Interviewer: The target is a globin domain-containing protein from an Actinomycetota bacterium.

Target sequence: MIRSHIELLQRSFDLVELQADRARDLFVARLAESDPSLAGRLRHDPVAALGALVAQLDDVHEVVRSVQRLADDHLAAGGSPGDPATVRIALLWALEQLLGSAYTADVRNAWAGLTRTVVTVMAGSDERDRHDAGAGIA

Starting binder: SEEELVKNLEKELVGIVEEGKHKIKSSTIKGIIYYYPGPLPNALDMVKKLRKFVEEKLKEEKDEEKRKAYEKILNAVKEVEEELEEEEEEEE

Co-folded model of the target and the binder:
């Protein structure tokens, strides 16, 4: 990830932390509108989970490793590999509400990029490289 | 710079091969590729450069296990390229 995007994520997340309770409330409410069952199964504080990723943005391998652990915990709890895409939509919406005018195009693109990596890694948590799952690769 | 970003991504992918991580999931490789250029407006052009780099590494590599790792990486790069091409077509 380019340094300017890392800085945008870190700075915008500082604003999220200042409003952590509101951020959590917006996210959970939006997620519950989209998938009430998924919202009821959340096991991690979403603000704390984002904070852990944002702290490691300089090291893509640590980011990926953290996401793989989240994916493993999610599957062990009965979740599906597709659930992160639904979560991403709720998260990006909550960030837009929370950040207001600070949610510039560059900030939005940085968050969309980070969450694209998260969704991509989590969607393949049971992939054929360790399993016979879903490799529709011709 | 874009050139520097692509070079850093190339180093990451070579590192995966040299560290013997060839059993790493294709989705993880795609996630790493998206992590670098993915949110940028010229991400497709950067991924095309990455594809050419990986193709050249395959031509040079003689170790069977390293070749398998580069082939997996090449497939992941092509998938990201196709996804980005589809996204550009939808925006037009």
């Amino acid at each position: 990830m380019i340094r300017s995007h890392i800085e945008l994520l870190q700075r915008s997340f500082d604003l999220v932390e200042l409003q952590a309770d509101r951020a959590r409330d917006l996210f959970v409410a939006r997620l519950a509108e989209s998938d009430p069952s998924l919202a009821g199964r959340l096991r991690h504080d979403p603000v704390a989970a984002l904070g852990a990723l944002v702290a490691q943005l300089d090291d893509v391998h640590e980011v990926v490793r953290s996401v793989q652990r989240l994916a493993d915990d999610h599957l062990a709890a009965g979740g599906s590999p597709g659930d992160p895409a639904t979560v991403r939509i709720a998260l990006l919406w909550a960030l837009e509400q929370l950040l207001g005018s600070a949610y510039t195009a560059d900030v939005r693109n940085a968050w969309a990029g980070l969450t694209r990596t998260v969704v991509t890694v989590m969607a393949g948590s049971d992939e054929r490289d360790r399993h016979d799952a879903g490799a529709g690769i011709a | 710079s874009e050139e520097e970003l692509v070079k850093n991504l190339e180093k990451e992918l070579v590192g995966i091969v040299e560290e013997g991580k060839h059993k790493i999931k294709s989705s993880t490789i795609k996630g790493i590729i998206y992590y670098y250029p993915g949110p940028l407006p010229n991400a497709l052009d950067m991924v095309k450069k990455l594809r050419k780099f990986v193709e050249e590494k395959l031509k040079e590599e003689k170790d069977e296990e390293k070749r398998k790792a580069y082939e997996k990486i090449l497939n992941a790069v092509k998938e990201v390229e196709e996804e980005l091409e589809e996204e550009e077509e939808e925006e037009e």

Designer: All the structures and binding effects here come from computation, not measurement.

Interviewer: What does p.Asn8Gln + p.Thr28Gln + p.Lys30Arg + p.Leu40Phe do to the binder?

Designer: It is expected to help, and becomes the current lead. The longer Gln28, in helix 2, keeps threonine's hydrogen bond to target Gln68 and also reaches Val64. Loop residue Phe40 adds target His5 to leucine's contact with Ile2. Arg30 only grazes the target, position 8 has no lasting contact either way, and binder Lys25 loses a hydrogen bond. The broader packing may explain the gain, but no single mutation can be credited.

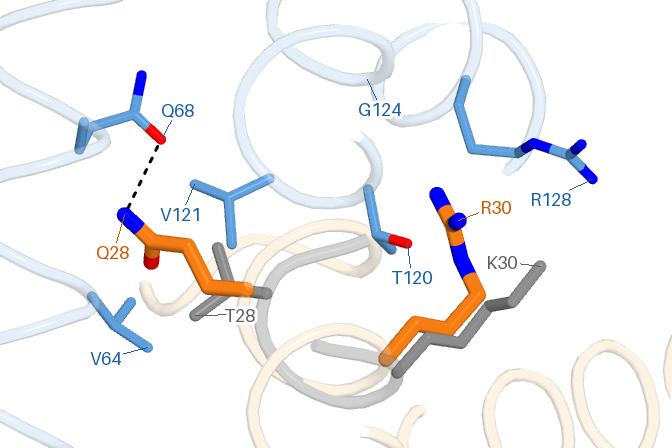
Binder p.Thr28Gln and p.Lys30Arg near target Val64, Gln68, Thr120 and Gly124, with old side chains gray, new ones orange and target residues blue. The close-ups each come from a single predicted structure, whose polar contacts are dashed; the description keeps to bonds found in a majority of the models.

Interviewer: And p.Lys25Ile + p.Arg30Met + p.Tyr35Phe + p.Glu79Lys on that lead?

Designer: Predicted binding is much weaker, and the binder shifts. Its Tyr35 lies against target Met1, Val60, Val63 and Thr117 and hydrogen-bonds to the Leu57 backbone. Phenylalanine, lacking the hydroxyl, loses that bond and much of the packing. Ile25 leaves target Asp129, and Lys79 forfeits a salt bridge to Arg128. Met30's contact with target Thr120 apparently cannot compensate.

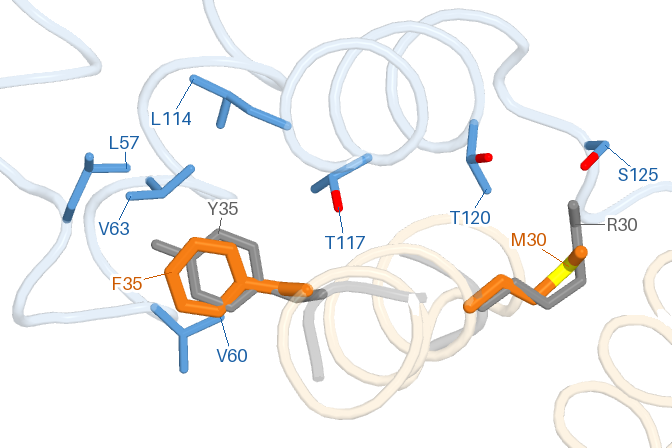
Binder p.Tyr35Phe and p.Arg30Met with target Leu57, Val60, Val63, Thr117 and Thr120.

Interviewer: How does p.Leu5Phe + p.Lys25Arg + p.Ser26Gly + p.Pro39Leu fare?

Designer: It is a far poorer predicted binder, with no reliable placement on the target. In the lead, Leu5 meets target Ile2, Lys25 and Ser26 meet Asp129, and Pro39 rests against His5 and Gly113. Glycine in a helix and a loop without its proline could both loosen the binder, though that is inference.

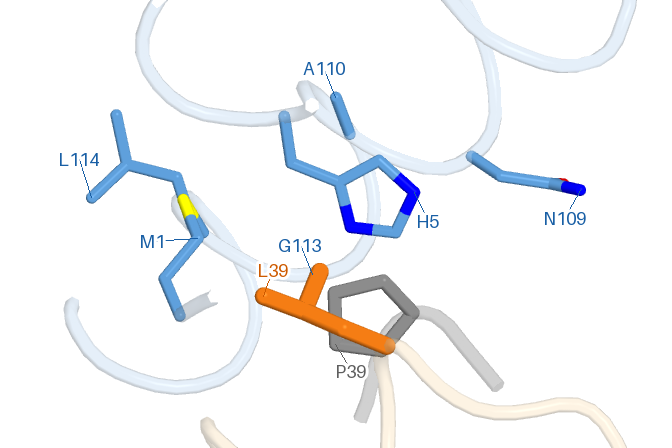
Binder p.Pro39Leu, laid onto the earlier pose, near target Met1, His5 and Gly113.

Interviewer: What about p.Gln28Met + p.Tyr34His, both in helix 2?

Designer: That is predicted to be strongly deleterious. Met28 touches target Val64 and Arg65 but drops glutamine's hydrogen bond to Gln68. His34 still meets target Arg116, but loses tyrosine's hydrogen bond to it and the contact with Thr120. The smaller ring may cover too little surface.

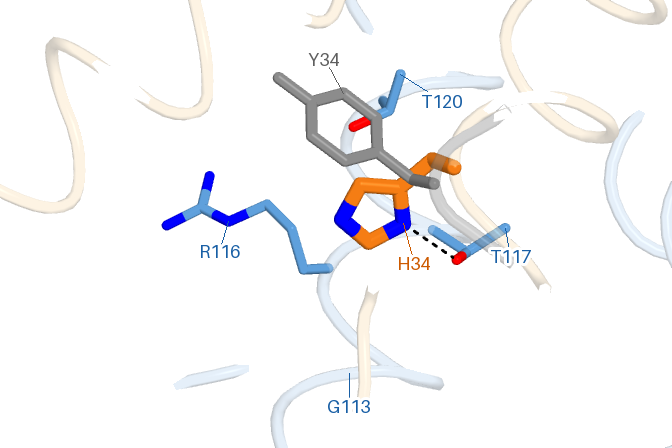
Binder p.Tyr34His beside target Arg116, Thr117 and Thr120.

Interviewer: Suppose the mutations are p.Ser27Thr + p.Gln28Leu.

Designer: They are expected to hurt badly. Thr27 stays against target Gly124 but loses serine's side-chain and backbone hydrogen bonds to Asp129. Leu28 touches target Val64 and Gln68, with no polar group to offer the latter. Binder Gly31 and Tyr35 also lose their backbone bonds to target Thr117, suggesting that helix 2 sits less well.

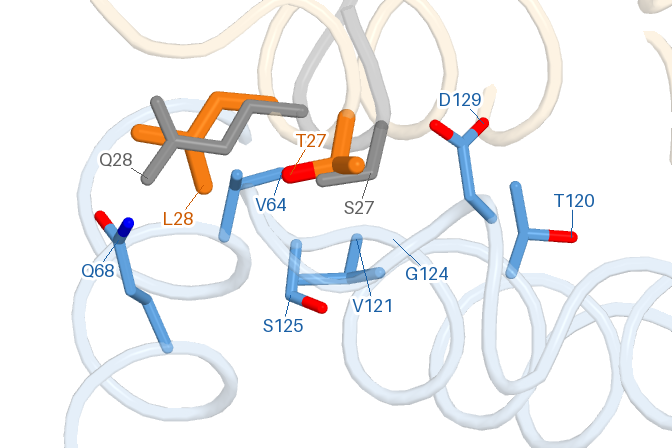
Binder p.Ser27Thr and p.Gln28Leu with target Val64, Gln68, Gly124 and Asp129.

Interviewer: What happens with p.Glu12Met + p.Phe40His?

Designer: Predicted binding weakens sharply, and the model cannot settle on a bound arrangement. Glu12, in helix 1, hydrogen-bonds to target His61, which methionine is poorly equipped to do. Histidine also makes the ring that lay against target Ile2 and His5 more polar. Either could matter.

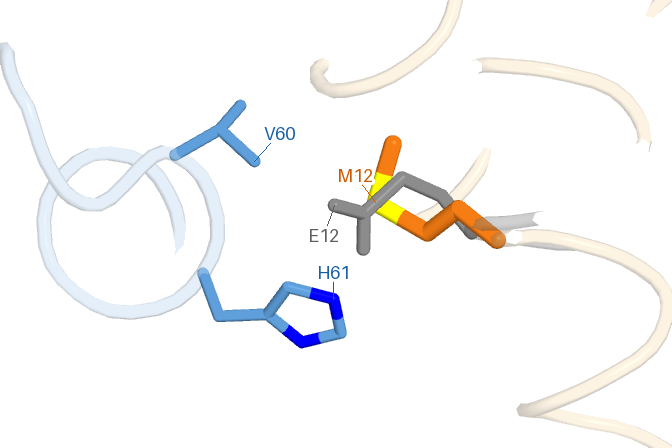
Binder p.Glu12Met near target Val60 and His61.

Interviewer: Take p.Lys25Arg + p.Ser26Thr + p.Ser27Asp + p.Gln28Ile, all at the start of helix 2.

Designer: This mutant is a much poorer predicted binder, and its position is uncertain. The lead's residues 25 to 27 all contact target Asp129, so an aspartate at 27 might be repelled. Isoleucine also lacks the amide that Gln28 presents to target Gln68.

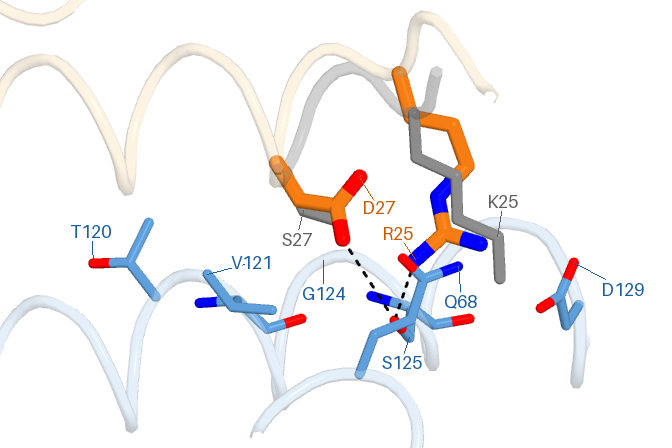
Binder p.Ser27Asp and p.Lys25Arg near target Gln68, Gly124, Ser125 and Asp129.

Interviewer: And p.Gly31Phe + p.Glu87Trp?

Designer: The pair is predicted to be highly deleterious, with no dependable docking. Binder Gly31 comes close enough to target Thr117 for a backbone hydrogen bond, so a ring there probably has no room. Tryptophan also removes the charge behind helix 4's salt bridge from Glu87 to target Arg116.

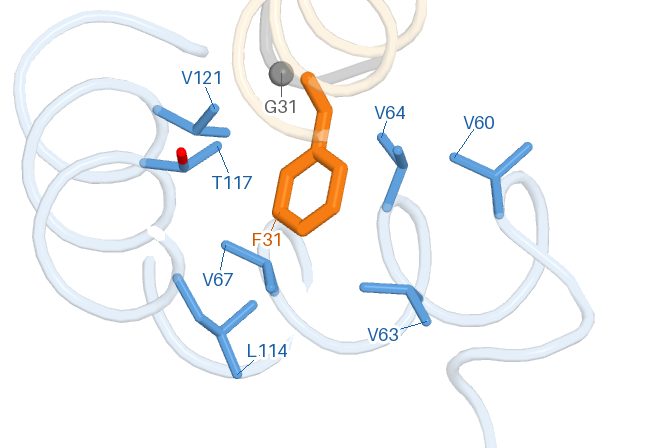
Binder p.Gly31Phe among target Val60, Val64, Thr117 and Val121.

Interviewer: How about p.Ile16Lys + p.Tyr35Trp?

Designer: Expect it to hurt greatly; the predicted complex is unreliable. Tryptophan is bulkier than binder Tyr35 and cannot put a hydroxyl by the target's Leu57 backbone, so it may fit that site badly. Lysine adds charge where Ile16 only brushed target His61.

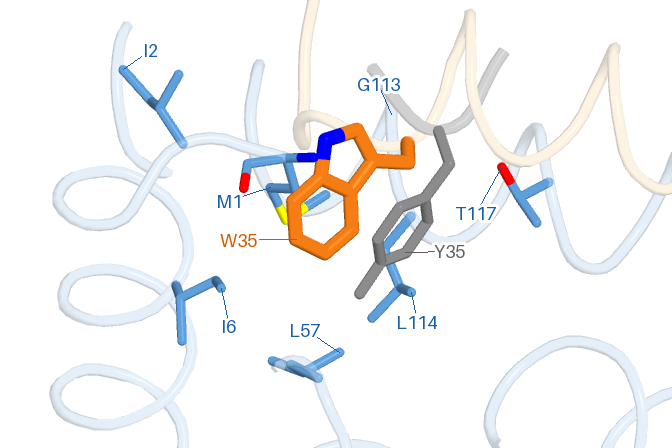
Binder p.Tyr35Trp, laid onto the earlier pose, near target Met1, Leu57, Leu114 and Thr117.

Interviewer: What is the outcome for p.Glu12Lys + p.Tyr36Leu?

Designer: Far weaker predicted binding. Lys12 leans on target Val60 but loses glutamate's hydrogen bond to His61. Leu36, in helix 2, touches target Met1, whereas tyrosine touched Val60. Both mutants that replace Glu12 do poorly, hinting that its bond matters, though each carries another mutation.

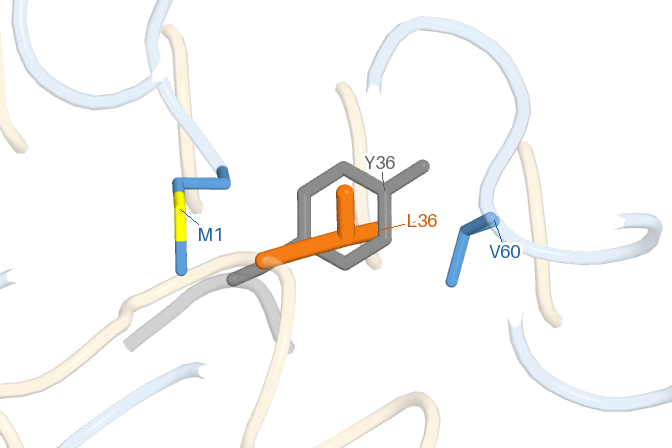
Binder p.Tyr36Leu with target Met1 and Val60.

Interviewer: And with p.Leu5Ile + p.Ser27Val?

Designer: The result is a far poorer predicted binder that finds no clear seat. Isoleucine reshapes the side chain facing target Ile2, while valine removes Ser27's hydroxyl, a partner for target Asp129. Like threonine, valine branches next to the backbone, which may crowd the approach to target Gly124.

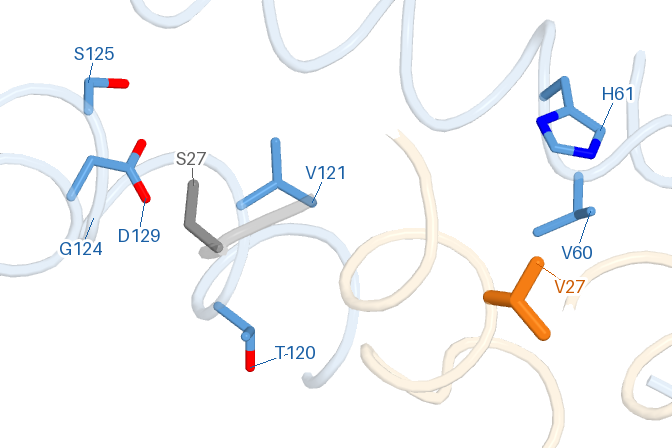
Binder p.Ser27Val, laid onto the earlier pose, near target Gly124, Ser125 and Asp129.

Interviewer: Where does p.Tyr34Phe + p.Glu79Ile land?

Designer: It is predicted to be roughly neutral, so the lead stays. Phe34 loses the hydrogen bond to target Arg116 but still covers Arg116 and Thr120. Ile79 trades the salt bridge with target Arg128 for a glancing touch. Both polar interactions seem dispensable, which suggests that the ring is what counts at 34.

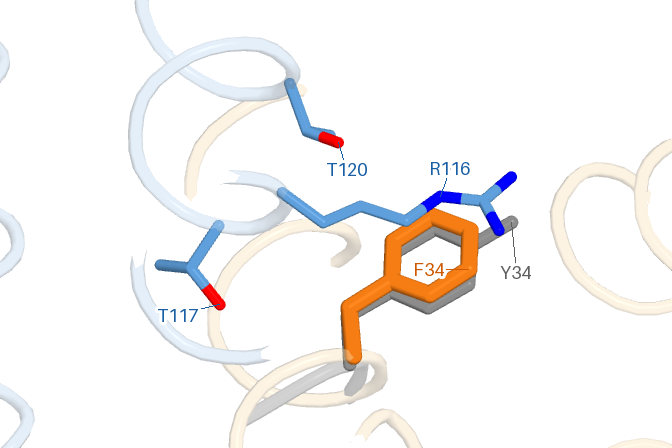
Binder p.Tyr34Phe beside target Arg116, Thr117 and Thr120.

Interviewer: What does p.Gln28Leu + p.Arg30Asp give?

Designer: Much weaker predicted binding, without a trustworthy structure. Leucine again removes the binder's hydrogen-bonding partner for target Gln68. Arg30 only skimmed target Thr120 and Gly124, so its contacts say little about any cost of reversing its charge.

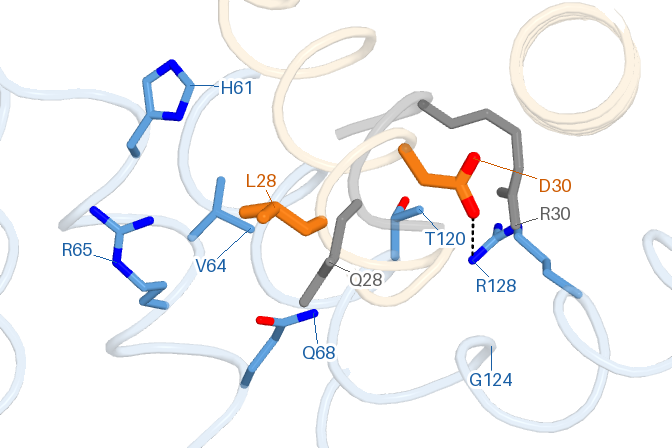
Binder p.Gln28Leu and p.Arg30Asp near target Val64, Gln68, Thr120 and Gly124.

Interviewer: Consider p.Leu5Arg + p.Pro39Gln.

Designer: That is expected to hurt considerably. Arg5 gives up leucine's contact with target Ile2. Gln39 leaves target His5 and Gly113 and merely brushes Asn109. Further away, binder Ser27 gains a hydrogen bond to the target's Gly124 backbone, but Gln28 loses its bond to Gln68. A compact proline may suit this loop best.

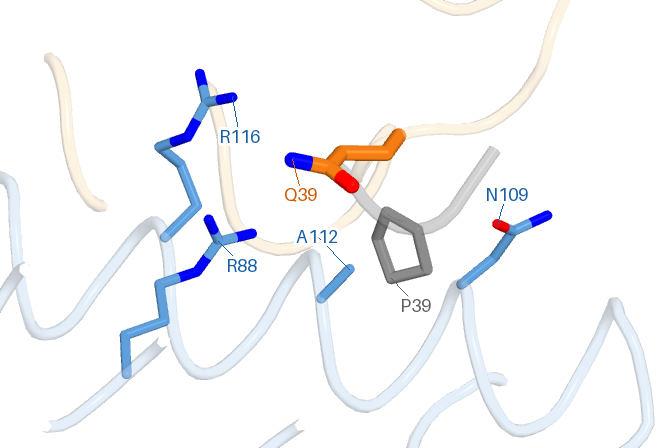
Binder p.Pro39Gln, with the old binder laid onto the new pose, near target Asn109, Ala112 and Arg116.

Interviewer: And p.Ile32Lys + p.Tyr35Val?

Designer: The prediction is severely deleterious, with the binding mode unresolved. Binder Ile32 lightly touches target Val60, His61 and Val64, a largely nonpolar patch unlikely to welcome lysine's charge. Valine has neither the reach nor the hydroxyl of Tyr35.

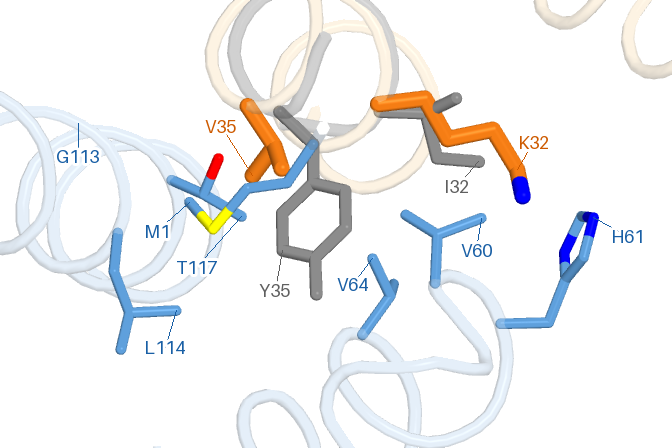
Binder p.Tyr35Val and p.Ile32Lys, laid onto the earlier pose, near target Met1, Val60, Val64 and Thr117.

Interviewer: How does p.Leu5Ala + p.Ser26Arg compare?

Designer: It is a better predicted binder and takes over as the current lead. The local contacts don't explain why: Ala5 hardly reaches target Ile2, and Arg26 has no stable contact, losing serine's backbone bond to Asp129. Elsewhere, binder Glu4, Glu12 and Ile16 gain packing against target Ile2, Val60 and His61, respectively, while Glu83 loses a salt bridge to Arg116. Perhaps the smaller alanine lets helix 1 settle closer.

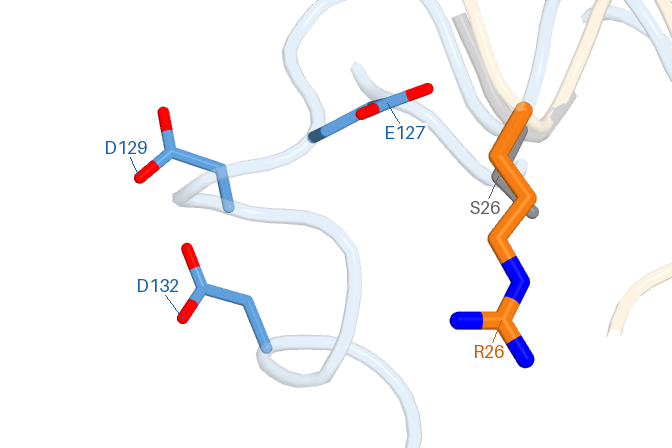
Binder p.Ser26Arg near target Glu127, Asp129 and Asp132.

Interviewer: On that lead, what about p.Lys25Glu + p.Tyr34Ser + p.Tyr36Ile + p.Gly38Asp?

Designer: Predicted binding drops steeply, and no convincing complex emerges. Serine removes the ring covering target Arg116 and Thr120, and isoleucine replaces the one against Met1. Asp38 adds bulk and charge where glycine skimmed target Asn109 and Gly113, while Glu25 reverses a charge near Gln68. Their effects cannot be separated.

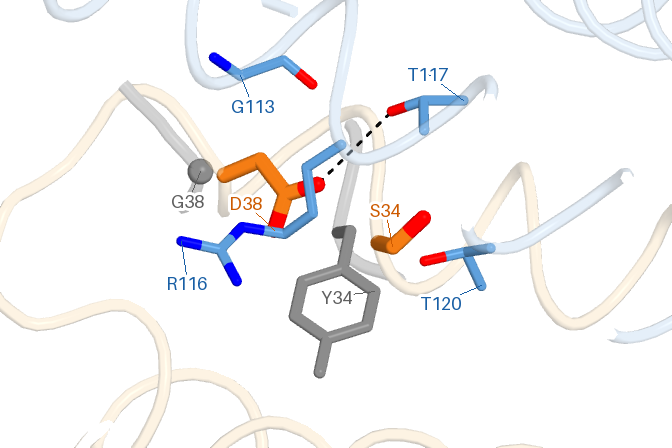
Binder p.Tyr34Ser and p.Gly38Asp near target Gly113, Arg116 and Thr120.

Interviewer: What do you make of p.Glu4Ile + p.Lys21Met?

Designer: This pair is predicted to be beneficial, and is carried forward as the current lead. Ile4, in helix 1, touches target Ile2 less than glutamate did, and loop position 21 makes no sustained contact before or after. Binder Arg26 gains a backbone hydrogen bond to target Asp129, so any benefit may be indirect.

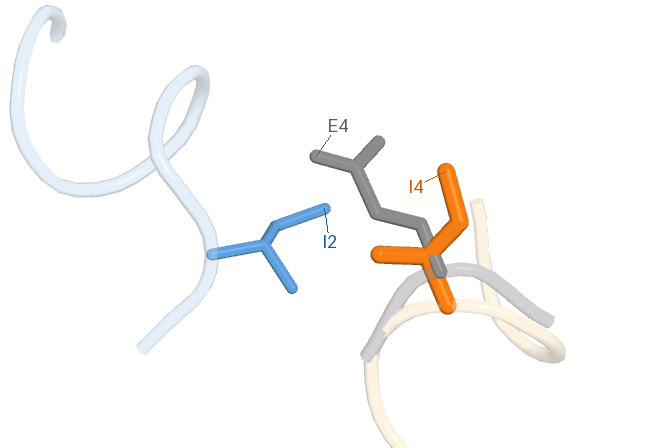
Binder p.Glu4Ile beside target Ile2.

Interviewer: And p.Ile4Glu + p.Ala69Ile?

Designer: That is expected to hurt, so the lead stands. Glu4 regains its contact with target Ile2 and binder Tyr36 gains one with Val60, but Arg26 loses its backbone bond to Asp129. Position 69, in helix 4, stays clear of the target. The Asp129 bond again tracks the outcome, although Ile69 prevents pinning the loss on position 4.

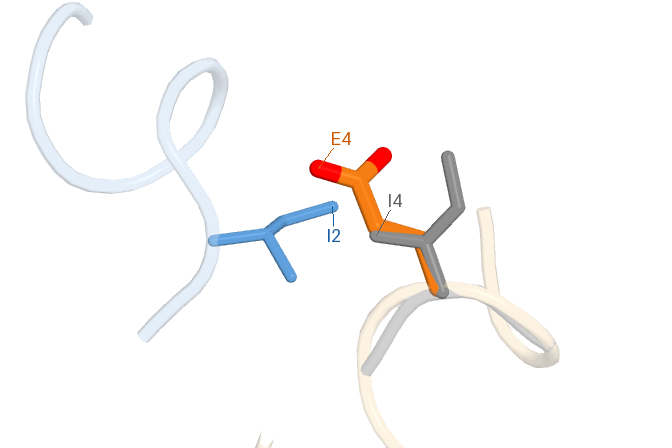
Binder p.Ile4Glu beside target Ile2.

Interviewer: Which design comes out best overall?

Designer: The one carrying p.Glu4Ile + p.Leu5Ala + p.Asn8Gln + p.Lys21Met + p.Ser26Arg + p.Thr28Gln + p.Lys30Arg + p.Leu40Phe. Its predicted binding is far stronger than the starting binder's, and its interface is modelled with confidence. Here Arg26 also forms a salt bridge with target Asp132, despite the like charge of Arg128 nearby.

Final binder: SEEIAVKQLEKELVGIVEEGMHKIKRSQIRGIIYYYPGPFPNALDMVKKLRKFVEEKLKEEKDEEKRKAYEKILNAVKEVEEELEEEEEEEE

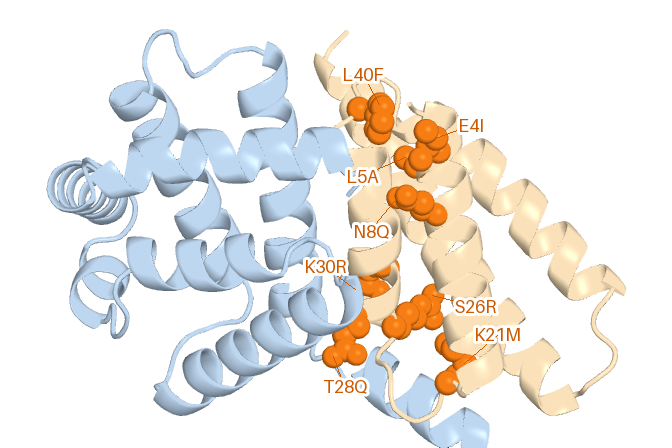
The final complex, with the target pale blue, the binder pale orange and side chains that differ from the start as orange spheres.

Interviewer: So what does this target want from a binder?

Designer: The predictions favor an interface built on binder helix 2, though mutations come in groups, so each preference is an inference. Position 35 suits tyrosine, lying among target Met1, Val60, Val63 and Thr117 and bonding to the Leu57 backbone. Position 34 suits tyrosine or phenylalanine over target Arg116 and Thr120. Small residues, Ser27 and Gly31, let the helix approach target Gly124, Asp129 and Thr117. Gln28 offers both packing against target Val64 and a hydrogen bond to Gln68, while Ile32 and Tyr36 supply nonpolar surface.

Around that core, the predictions favor binder Glu12 for target His61, Pro39 and Phe40 against His5, Glu87 for Arg116, Arg26 near Asp129 and Asp132, and a small residue at 5. They disfavor replacing Tyr35, shrinking the ring at 34, bulk at 31, branched or acidic residues at 27, purely nonpolar ones at 28, and charge at 32.